Designing a nanobody against a glycerophosphodiester phosphodiesterase

The surface this nanobody covers, on a glycerophosphodiester phosphodiesterase from Lactobacillaceae, is formed by neighbouring helices and the loop beside them. All structures and binding changes described here come from computation, and none has been observed experimentally.

Target sequence: MLTQIIAHRGSKGTRPENTLPAFIAAIEDGADGIETDVHLSRDGQLIIMHDELVDRTTNGTGRIVDHTLAELKQLDAGVKYASAYAGTRIPTLDEVVQLLIQYNFTGIFNLEIKTNKIHYEGIEDLVADYFNHHQVPFTLIYSSFYGKSIERLHILQPEVESDSLFKTKVQTAKRLHAQHIVLGYHPDIRWVRVHWLLLPKVQLRPWTVNTERDMRFCYRHRFAGLITDYPGLARRIRKQVQGG

Starting nanobody: QVQLQESGGGLVQAGGSLRLSCAASGGTSGIILTGWFRQAPGKEREFVAASLSIGGSTYYADSVRGRFTISRDNAKNTVYLEMNSLKPEDTAVYYCAATRRLRLGFSRPEDYDFWGQGTQVTVSS

The predicted pose of the binder on its target:
Amino acid sequence: MLTQIIAHRGSKGTRPENTLPAFIAAIEDGADGIETDVHLSRDGQLIIMHDELVDRTTNGTGRIVDHTLAELKQLDAGVKYASAYAGTRIPTLDEVVQLLIQYNFTGIFNLEIKTNKIHYEGIEDLVADYFNHHQVPFTLIYSSFYGKSIERLHILQPEVESDSLFKTKVQTAKRLHAQHIVLGYHPDIRWVRVHWLLLPKVQLRPWTVNTERDMRFCYRHRFAGLITDYPGLARRIRKQVQGG
Amino acid sequence: QVQLQESGGGLVQAGGSLRLSCAASGGTSGIILTGWFRQAPGKEREFVAASLSIGGSTYYADSVRGRFTISRDNAKNTVYLEMNSLKPEDTAVYYCAATRRLRLGFSRPEDYDFWGQGTQVTVSS
């Protein structure tokens, strides 16, 4: 079994993160999956971005939840990455899904529900409703640092895989796995290295695996996957270590 | 095979406006990027503007930013270039281009697989 290559916010290392260019690059680099992040706007739209604030990755300021979709669409999500990408727009979830359908992407779509800092009322229900009304060619996986979101999504869509994210505290992930709510863990790579002799018997997809050293480590241990900013490099290293 | 047909070129006085259209046909599924290039006599083909088919991302050359607007009507498979505040240096043959791949960028002719035949825009003093 080959270790799955999951593109972190798309091909974040080569394109503006969490944008359509980054997702296209991930597909073209041969990623097995795409990981991305979802928040809720002021007017209830599902927004693809990592931070709660628009400030780091756009020319704007303030929280996503304080903007309407129309306001968010006026922001430039590429200019801070490189002048060549000036004009790139923040995507909605629907726009990302339509892109994946257009590319006939059949891999993993790992959607992180960003509810650990801001508890967006109703976001789990909106996400579940979206996928209940859209037929997609890919395998959907939910992830979150916030156990309550995972629990809610499991109630709403028990057939969709949910996985726990964590940095150092594994207890919520263990509880949810014992309850058969989660199938796998997405731990910080540093946690994996510290605990590698006593790793839990679950599917592991460490993040963020960006160096050749960490990629080779994951491939030698044959983890279920790895989450990386560099899917192209990860594919080249996997060919060397696992033959594929 | 994808076919691109430009229209809307012509003669206009400086300060005027024109709207170019690029209609796509013949297997347009999977086109992700449509753009405009221009070529003045004795010069190389240069980037003008481009639009992703999804999400509203638009890209402009610095020489046209603020004056030109790219837009699209996906129901008609048509991309438009609204050119305002035209200058004599905008005089060129304008080409529509499209691709199903977005690997290296969007501002070089090599980034595009399909090309129209061009439409002449002439801006007089």
């Amino acid at each position: 079994m080959l270790t799955q290559i999951i593109a972190h916010r798309g091909s974040k290392g080569t394109r503006p993160e969490n944008t359509l260019p980054a997702f296209i690059a991930a597909i073209e680099d041969g990623a097995d999956g795409i990981e991305t992040d979802v928040h809720l706007s002021r007017d209830g739209q599902l927004i693809i971005m990592h931070d709660e604030l628009v400030d780091r990755t756009t020319n704007g300021t303030g929280r996503i939840v304080d903007h309407t979709l129309a306001e968010l669409k006026q922001l430039d999500a590429g200019v801070k990455y490189a002048s060549a990408y000036a004009g790139t727009r923040i995507p909605t979830l629907d726009e990302v899904v339509q892109l994946l359908i257009q590319y006939n992407f059949t891999g993993i779509f790992n959607l992180e529900i960003k509810t650990n800092k801001i508890h967006y009322e109703g976001i789990e229900d909106l996400v579940a409703d979206y996928f209940n009304h859209h037929q997609v060619p890919f395998t959907l996986i939910y992830s979150s640092f916030y156990g309550k979101s995972i629990e809610r999504l499991h109630i709403l869509q028990p057939e969709v895989e949910s996985d726990s994210l964590f940095k150092t505290k594994v207890q919520t992930a263990k509880r949810l796995h014992a309850q058969h709510i989660v199938l796998g863990y997405h731990p910080d790579i540093r946690w994996v290295r510290v605990h590698w002799l006593l790793l839990p018997k679950v599917q592991l997809r460490p993040w963020t695996v960006n160096t050749e050293r960490d990629m080779r480590f994951c491939y030698r241990h044959r983890f279920a996957g790895l989450i990386t900013d560099y899917p192209g490099l990860a594919r080249r290293i996997r060919k060397q270590v696992q033959g594929g | 095979q994808v076919q691109l047909q430009e229209s809307g070129g012509g003669l206009v006085q400086a300060g005027g406006s024109l709207r170019l259209s690029c209609a796509a046909s013949g297997g347009t599924s999977g086109i992700i990027l449509t753009g405009w290039f221009r070529q003045a006599p004795g010069k190389e083909r240069e980037f003008v503007a481009a639009s992703l088919s999804i999400g509203g991302s638009t890209y402009y050359a610095d020489s046209v930013r603020g004056r030109f607007t790219i837009s699209r009507d996906n129901a008609k498979n048509t991309v438009y270039l609204e050119m305002n505040s035209l200058k004599p240096e905008d005089t060129a043959v304008y080409y529509c281009a499209a691709t199903r791949r977005l690997r290296l960028g969007f501002s070089r002719p090599e980034d595009y697989d399909f090309w129209g035949q061009g439409t002449q825009v002439t801006v007089s003093s």

Each chain is numbered sequentially, with no antibody numbering scheme. Mutations are always in the binder, and each candidate is made from the best design so far and compared with it.

Consider T58V. Does it raise, lower, or preserve predicted binding?

Result: It preserves it, roughly. Thr58 in CDR2 hydrogen-bonds to target Gly87, backbone to backbone, and valine does the same. The hydroxyl seems dispensable, but removing it brings no advantage, so Thr58 stays.

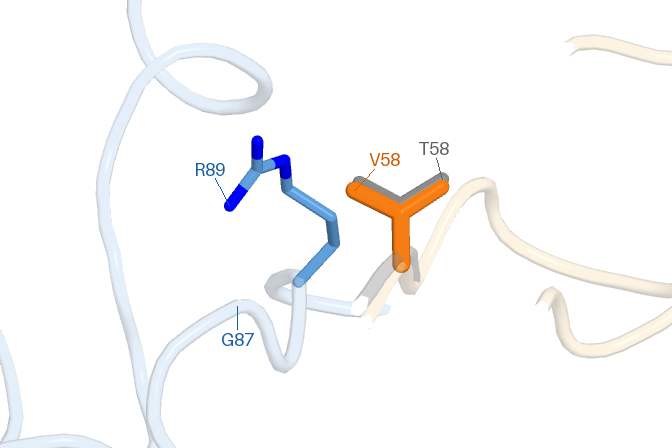
T58V beside target Gly87 and Arg89, with the old side chain gray, the new one orange and target residues blue. In every panel, a dashed line is a polar contact in that particular model; the text follows the consensus of the predictions, so the two can differ.

Is the I32V variant a stronger binder?

Result: No, it is predicted to be weaker. Ile32 in CDR1 rests against target Ile24, Leu99 and Tyr103. Valine, a carbon shorter, no longer reaches Leu99 and probably fills this hydrophobic patch less well. Ile32 stays.

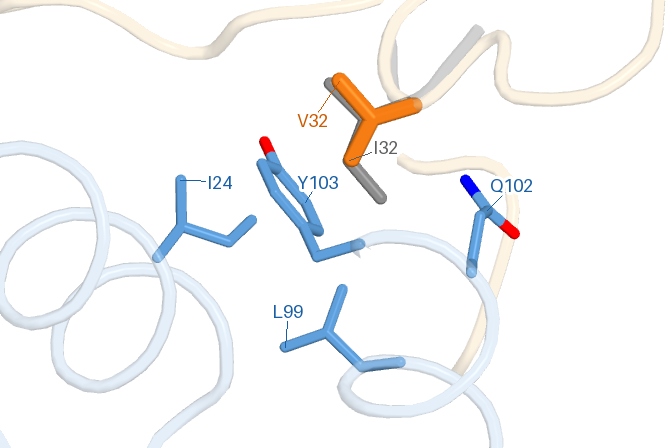
I32V with target Ile24, Leu99, Gln102 and Tyr103.

What is the effect of G30R+L33A+S57D+F106Y on affinity?

Result: Predicted affinity increases, and this becomes the best design so far. In CDR1, Gly30 only grazes target Gln102, whereas Arg30 makes a backbone hydrogen bond to it. Position 33 has no steady contact before or after. Asp57 in CDR2 keeps serine's hydrogen bond to the backbone of target Arg89 and adds contact with target Thr88; its negative charge may also suit the arginine.

In CDR3, Phe106 lies against target Ala84 and Tyr85, while tyrosine, with its added hydroxyl, instead hydrogen-bonds to the Ala84 backbone. Binder Leu52 also gains contact with target Leu20. The mutations arrive together, so none can be credited alone.

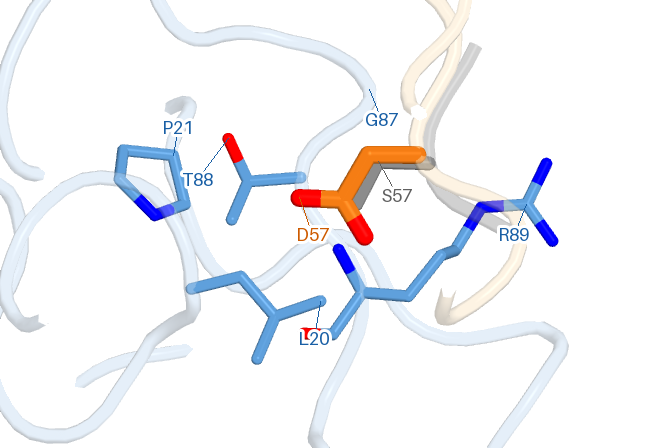
S57D with target Leu20, Pro21, Gly87, Thr88 and Arg89.

Which binds more strongly, D57E+R103S+L104F+Y106N or the best design so far?

Result: The best design so far, by a wide predicted margin. The candidate has no reliable binding position, so its contacts cannot be read. Glutamate lengthens Asp57, which bonds to target Arg89, and asparagine may be too short to reach target Ala84 as Tyr106 does. Binder Arg103 only brushes target Glu28, while Leu104 makes a backbone bond to target Arg15. Any of these changes could contribute.

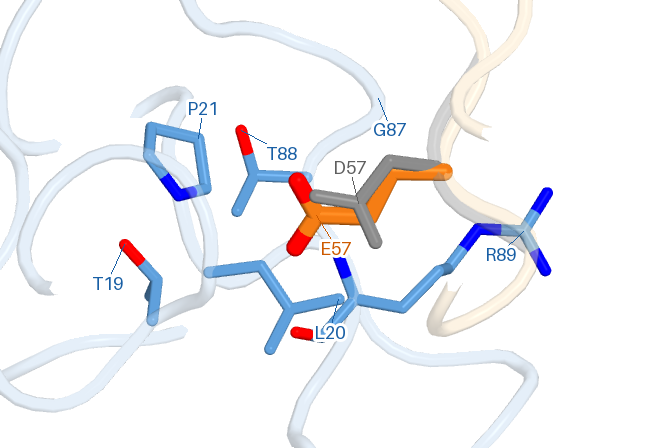
D57E, overlaid on the earlier pose, with target Leu20, Pro21, Thr88 and Arg89.

How does L102Y change affinity for the target?

Result: The prediction is that it lowers it. Leucine and tyrosine at this CDR3 position both touch target Ile24, but the backbone bonds from binder Arg30 to target Gln102 and from binder Leu104 to target Arg15 disappear. The larger ring may shift how the loops sit. Leu102 stays.

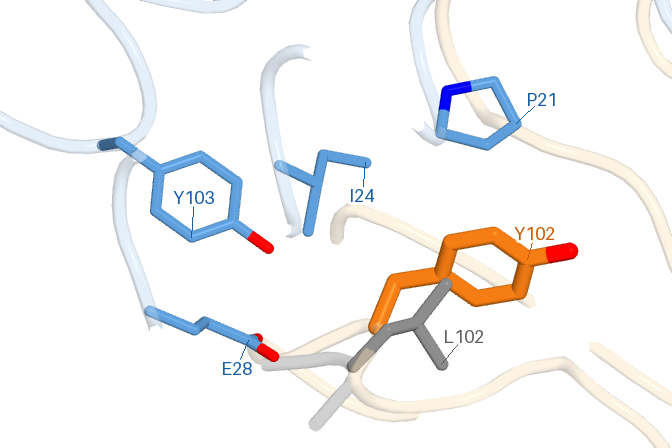
L102Y with target Pro21, Ile24, Glu28 and Tyr103.

Does R30H+S53R+G55M+L102Q gain or lose affinity?

Result: It loses a great deal of predicted affinity, with no dependable placement on the target. Beforehand, binder Arg30 bonds to target Gln102, Ser53 skims that same residue, and the Gly55 backbone bonds to target Lys73. Arginine and methionine may crowd CDR2, and glutamine puts a polar group where leucine meets target Ile24. The causes cannot be separated, and the candidate is dropped.

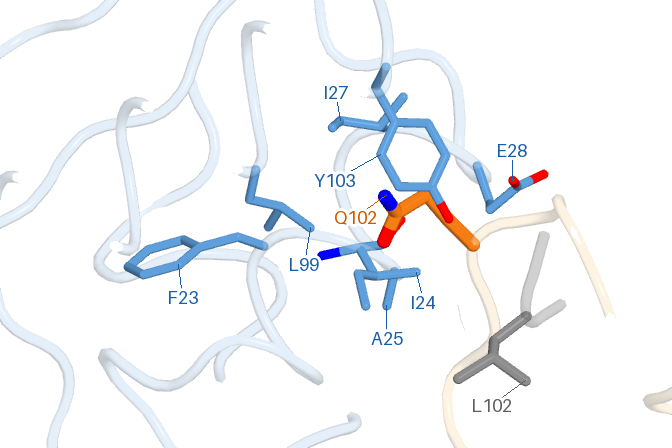
L102Q, overlaid on the earlier pose, with target Ile24, Glu28, Leu99 and Tyr103.

Consider G55W+T58W+Y59F+Y106I. Does predicted binding rise, fall, or hold?

Result: It falls sharply, and no convincing complex emerges. Phenylalanine lacks the hydroxyl with which Tyr59 in CDR2 can bond to target Thr88, and isoleucine cannot replace the Tyr106 bond to target Ala84. The tryptophans add bulk where the binder's backbone meets target Lys73 and Gly87. Lost bonds and crowding are both plausible, and nothing is carried forward.

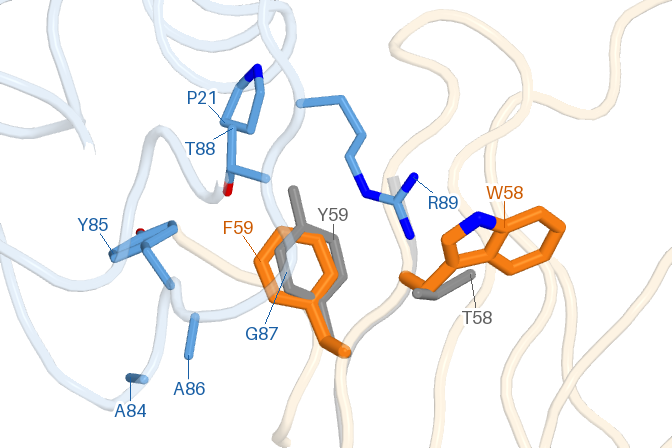
Y59F and T58W, overlaid on the earlier pose, with target Tyr85, Gly87, Thr88 and Arg89.

Is I31S+T58H+Y59N+R101H a stronger binder?

Result: No, it is predicted to be much weaker, with its position unresolved. Binder Ile31 and Thr58 make backbone bonds to target Gln102 and Gly87, and Arg101 hardly reaches target Tyr103. Asparagine removes the Tyr59 ring that lies against target Tyr85 and Thr88, a likely but unisolated cost. The candidate is set aside.

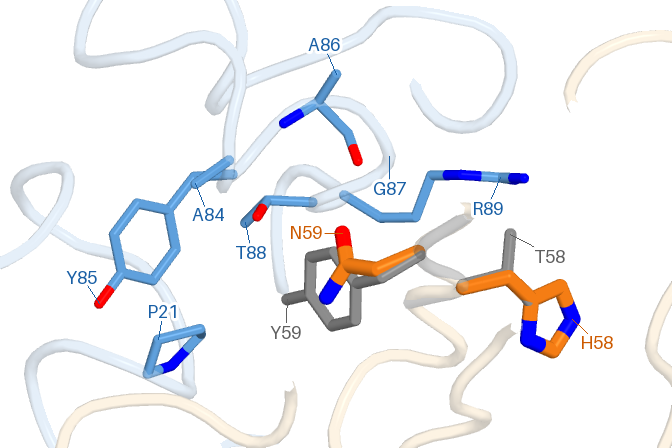
Y59N and T58H, overlaid on the earlier pose, with target Tyr85, Ala86, Gly87 and Thr88.

What effect does L52Y+I54P+T58A+L102V have on affinity?

Result: Predicted affinity decreases steeply, and the binder cannot be placed reliably. In CDR2, Leu52 meets target Leu20, and Ile54 nestles among target Leu20, Glu95, Gln98 and Leu99. Tyrosine may be too large and proline may distort the loop. Smaller side chains also replace Thr58 by target Gly87 and Leu102 by target Ile24. No single mutation can be blamed, and none is kept.

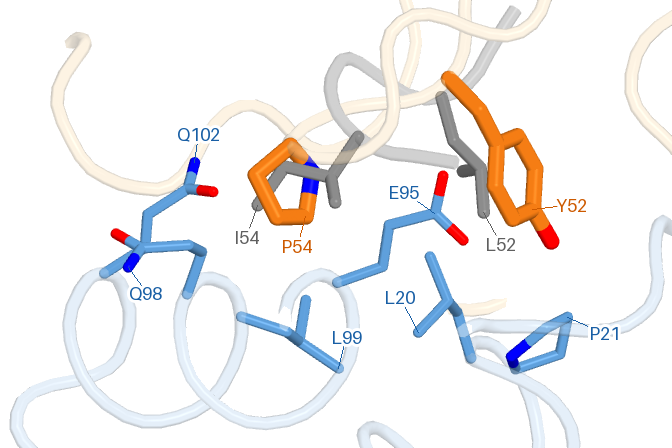
I54P and L52Y with target Leu20, Glu95, Gln98 and Leu99.

Between L52T and the best design so far, which binds more strongly?

Result: The best design so far is predicted to. Threonine, shorter and more polar, loses contact with target Leu20. Binder Thr58 gains a bond to target Arg89, and Leu102 reaches target Tyr103. However, binder Tyr59 no longer rests on target Thr88, and the bonds from Leu104 and Tyr106 are lost. Leu52, which stays, may help seat the whole interface.

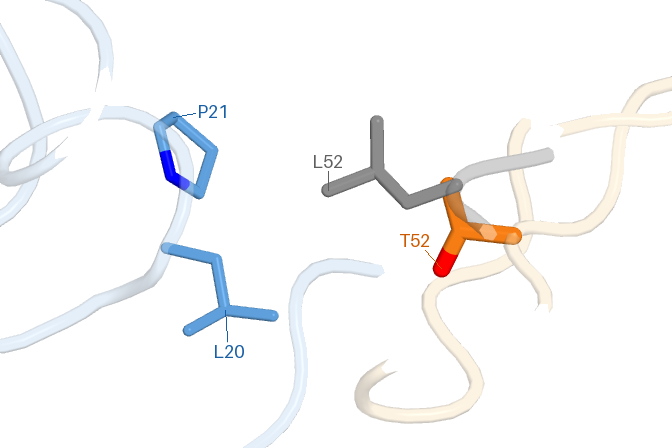
L52T with target Leu20 and Pro21.

How does L104M change affinity?

Result: It probably leaves predicted affinity unchanged. Both residues hydrogen-bond to target Arg15 through the CDR3 backbone, which may explain why swapping similar hydrophobic side chains matters little. Leu104 stays.

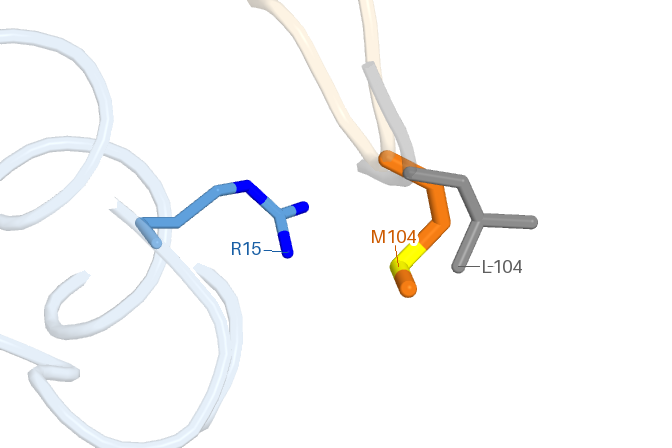
L104M with target Arg15.

Does S29D+L52P+Y59I+R100F gain or lose affinity?

Result: It loses heavily in the prediction, with no trustworthy bound arrangement. Binder Ser29 only grazes target Gln102, and Arg100 has no steady contact. The likelier culprits are proline, replacing the leucine against target Leu20, and isoleucine, which lacks the ring and hydroxyl that Tyr59 offers target Tyr85 and Thr88. The candidate is discarded.

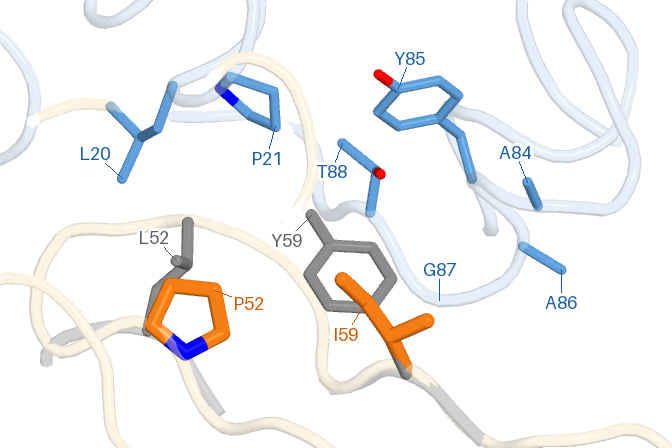
Y59I and L52P, overlaid on the earlier pose, with target Leu20, Pro21, Tyr85 and Thr88.

Consider D111S. Does it raise, lower, or preserve predicted binding?

Result: It raises it, making this the best design so far. Neither residue at this CDR3 position steadily touches the target. Elsewhere, binder Leu102 gains a backbone bond to target Glu28, while Leu104 loses its bond to target Arg15. Removing the charge may let the loop settle differently, but the contacts do not clearly explain the gain.

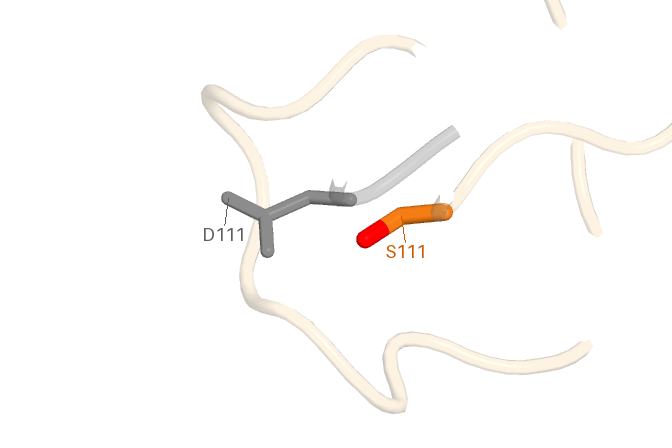
D111S, with no target residue close enough to be drawn.

Is the I54N variant a stronger binder?

Result: No, it is predicted to be far weaker. Isoleucine fits against target Leu20, Glu95, Gln98 and Leu99, which asparagine only skims. Binder Arg30 also loses its backbone bond to target Gln102, Ile32 its contact with target Leu99, and Asp57 its close fit against target Arg89. A polar amide seems a poor substitute for this hydrophobic anchor, so Ile54 stays.

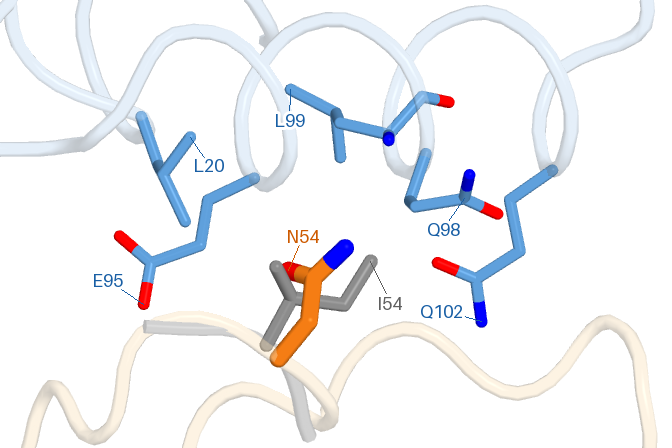
I54N with target Leu20, Glu95, Gln98, Leu99 and Gln102.

What does G55Y do to affinity?

Result: Predicted affinity decreases greatly, and no credible binding position remains. The Gly55 backbone bonds to target Lys73, and a large side chain may not fit there or may strain the CDR2 turn. Either reading agrees with the earlier candidates carrying methionine or tryptophan here. Gly55 stays.

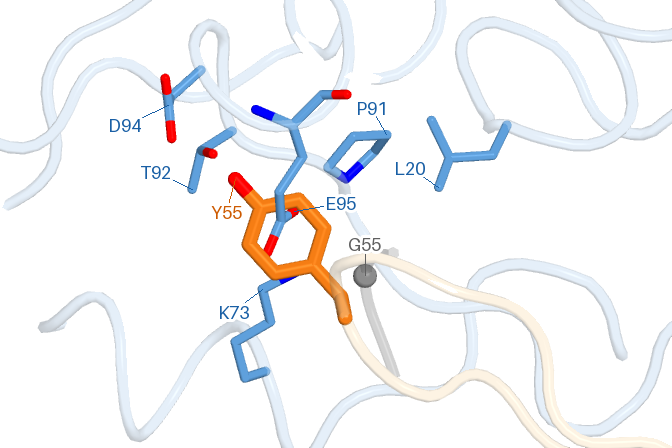
G55Y, overlaid on the earlier pose, with target Leu20, Lys73, Asp94 and Glu95.

The best design overall carries G30R+L33A+S57D+F106Y+D111S. It is predicted to bind far better than the starting nanobody, and its interface is modelled with confidence.

Final sequence: QVQLQESGGGLVQAGGSLRLSCAASGGTSRIIATGWFRQAPGKEREFVAASLSIGGDTYYADSVRGRFTISRDNAKNTVYLEMNSLKPEDTAVYYCAATRRLRLGYSRPESYDFWGQGTQVTVSS

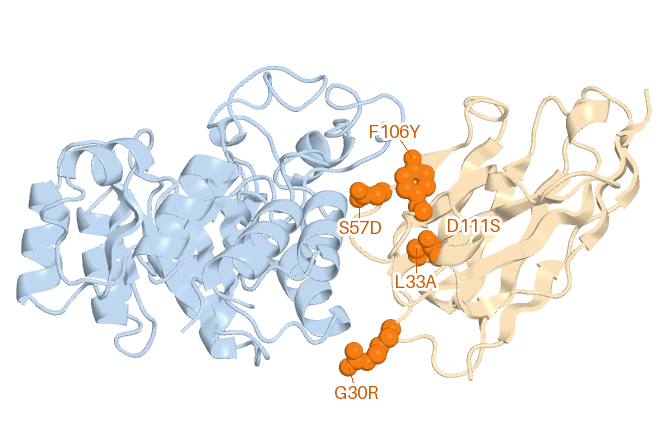
The final complex, with the target pale blue, the binder pale orange and side chains that differ from the start as orange spheres.

What does this target want? Against its helices, the predictions favor well-fitted aliphatic side chains: binder Ile54 among target Leu20, Glu95, Gln98 and Leu99, Leu52 on target Leu20, Ile32 on target Leu99, and Leu102 on target Ile24. Along the target's loop, they favor side chains that can hydrogen-bond: Asp57 to the Arg89 backbone, Tyr59 to Thr88, and Tyr106 to the Ala84 backbone. These, like binder Arg30 at target Gln102, are never tested singly.

Backbone bonds from binder Ile31, Gly55, Thr58, Leu102 and Arg103 complete the interface. Positions 58 and 104 tolerate conservative swaps, and serine is preferred to aspartate at 111. The predictions argue against shortening Ile32, making Leu52 or Ile54 polar, putting tyrosine at 102, or giving Gly55 a bulky side chain.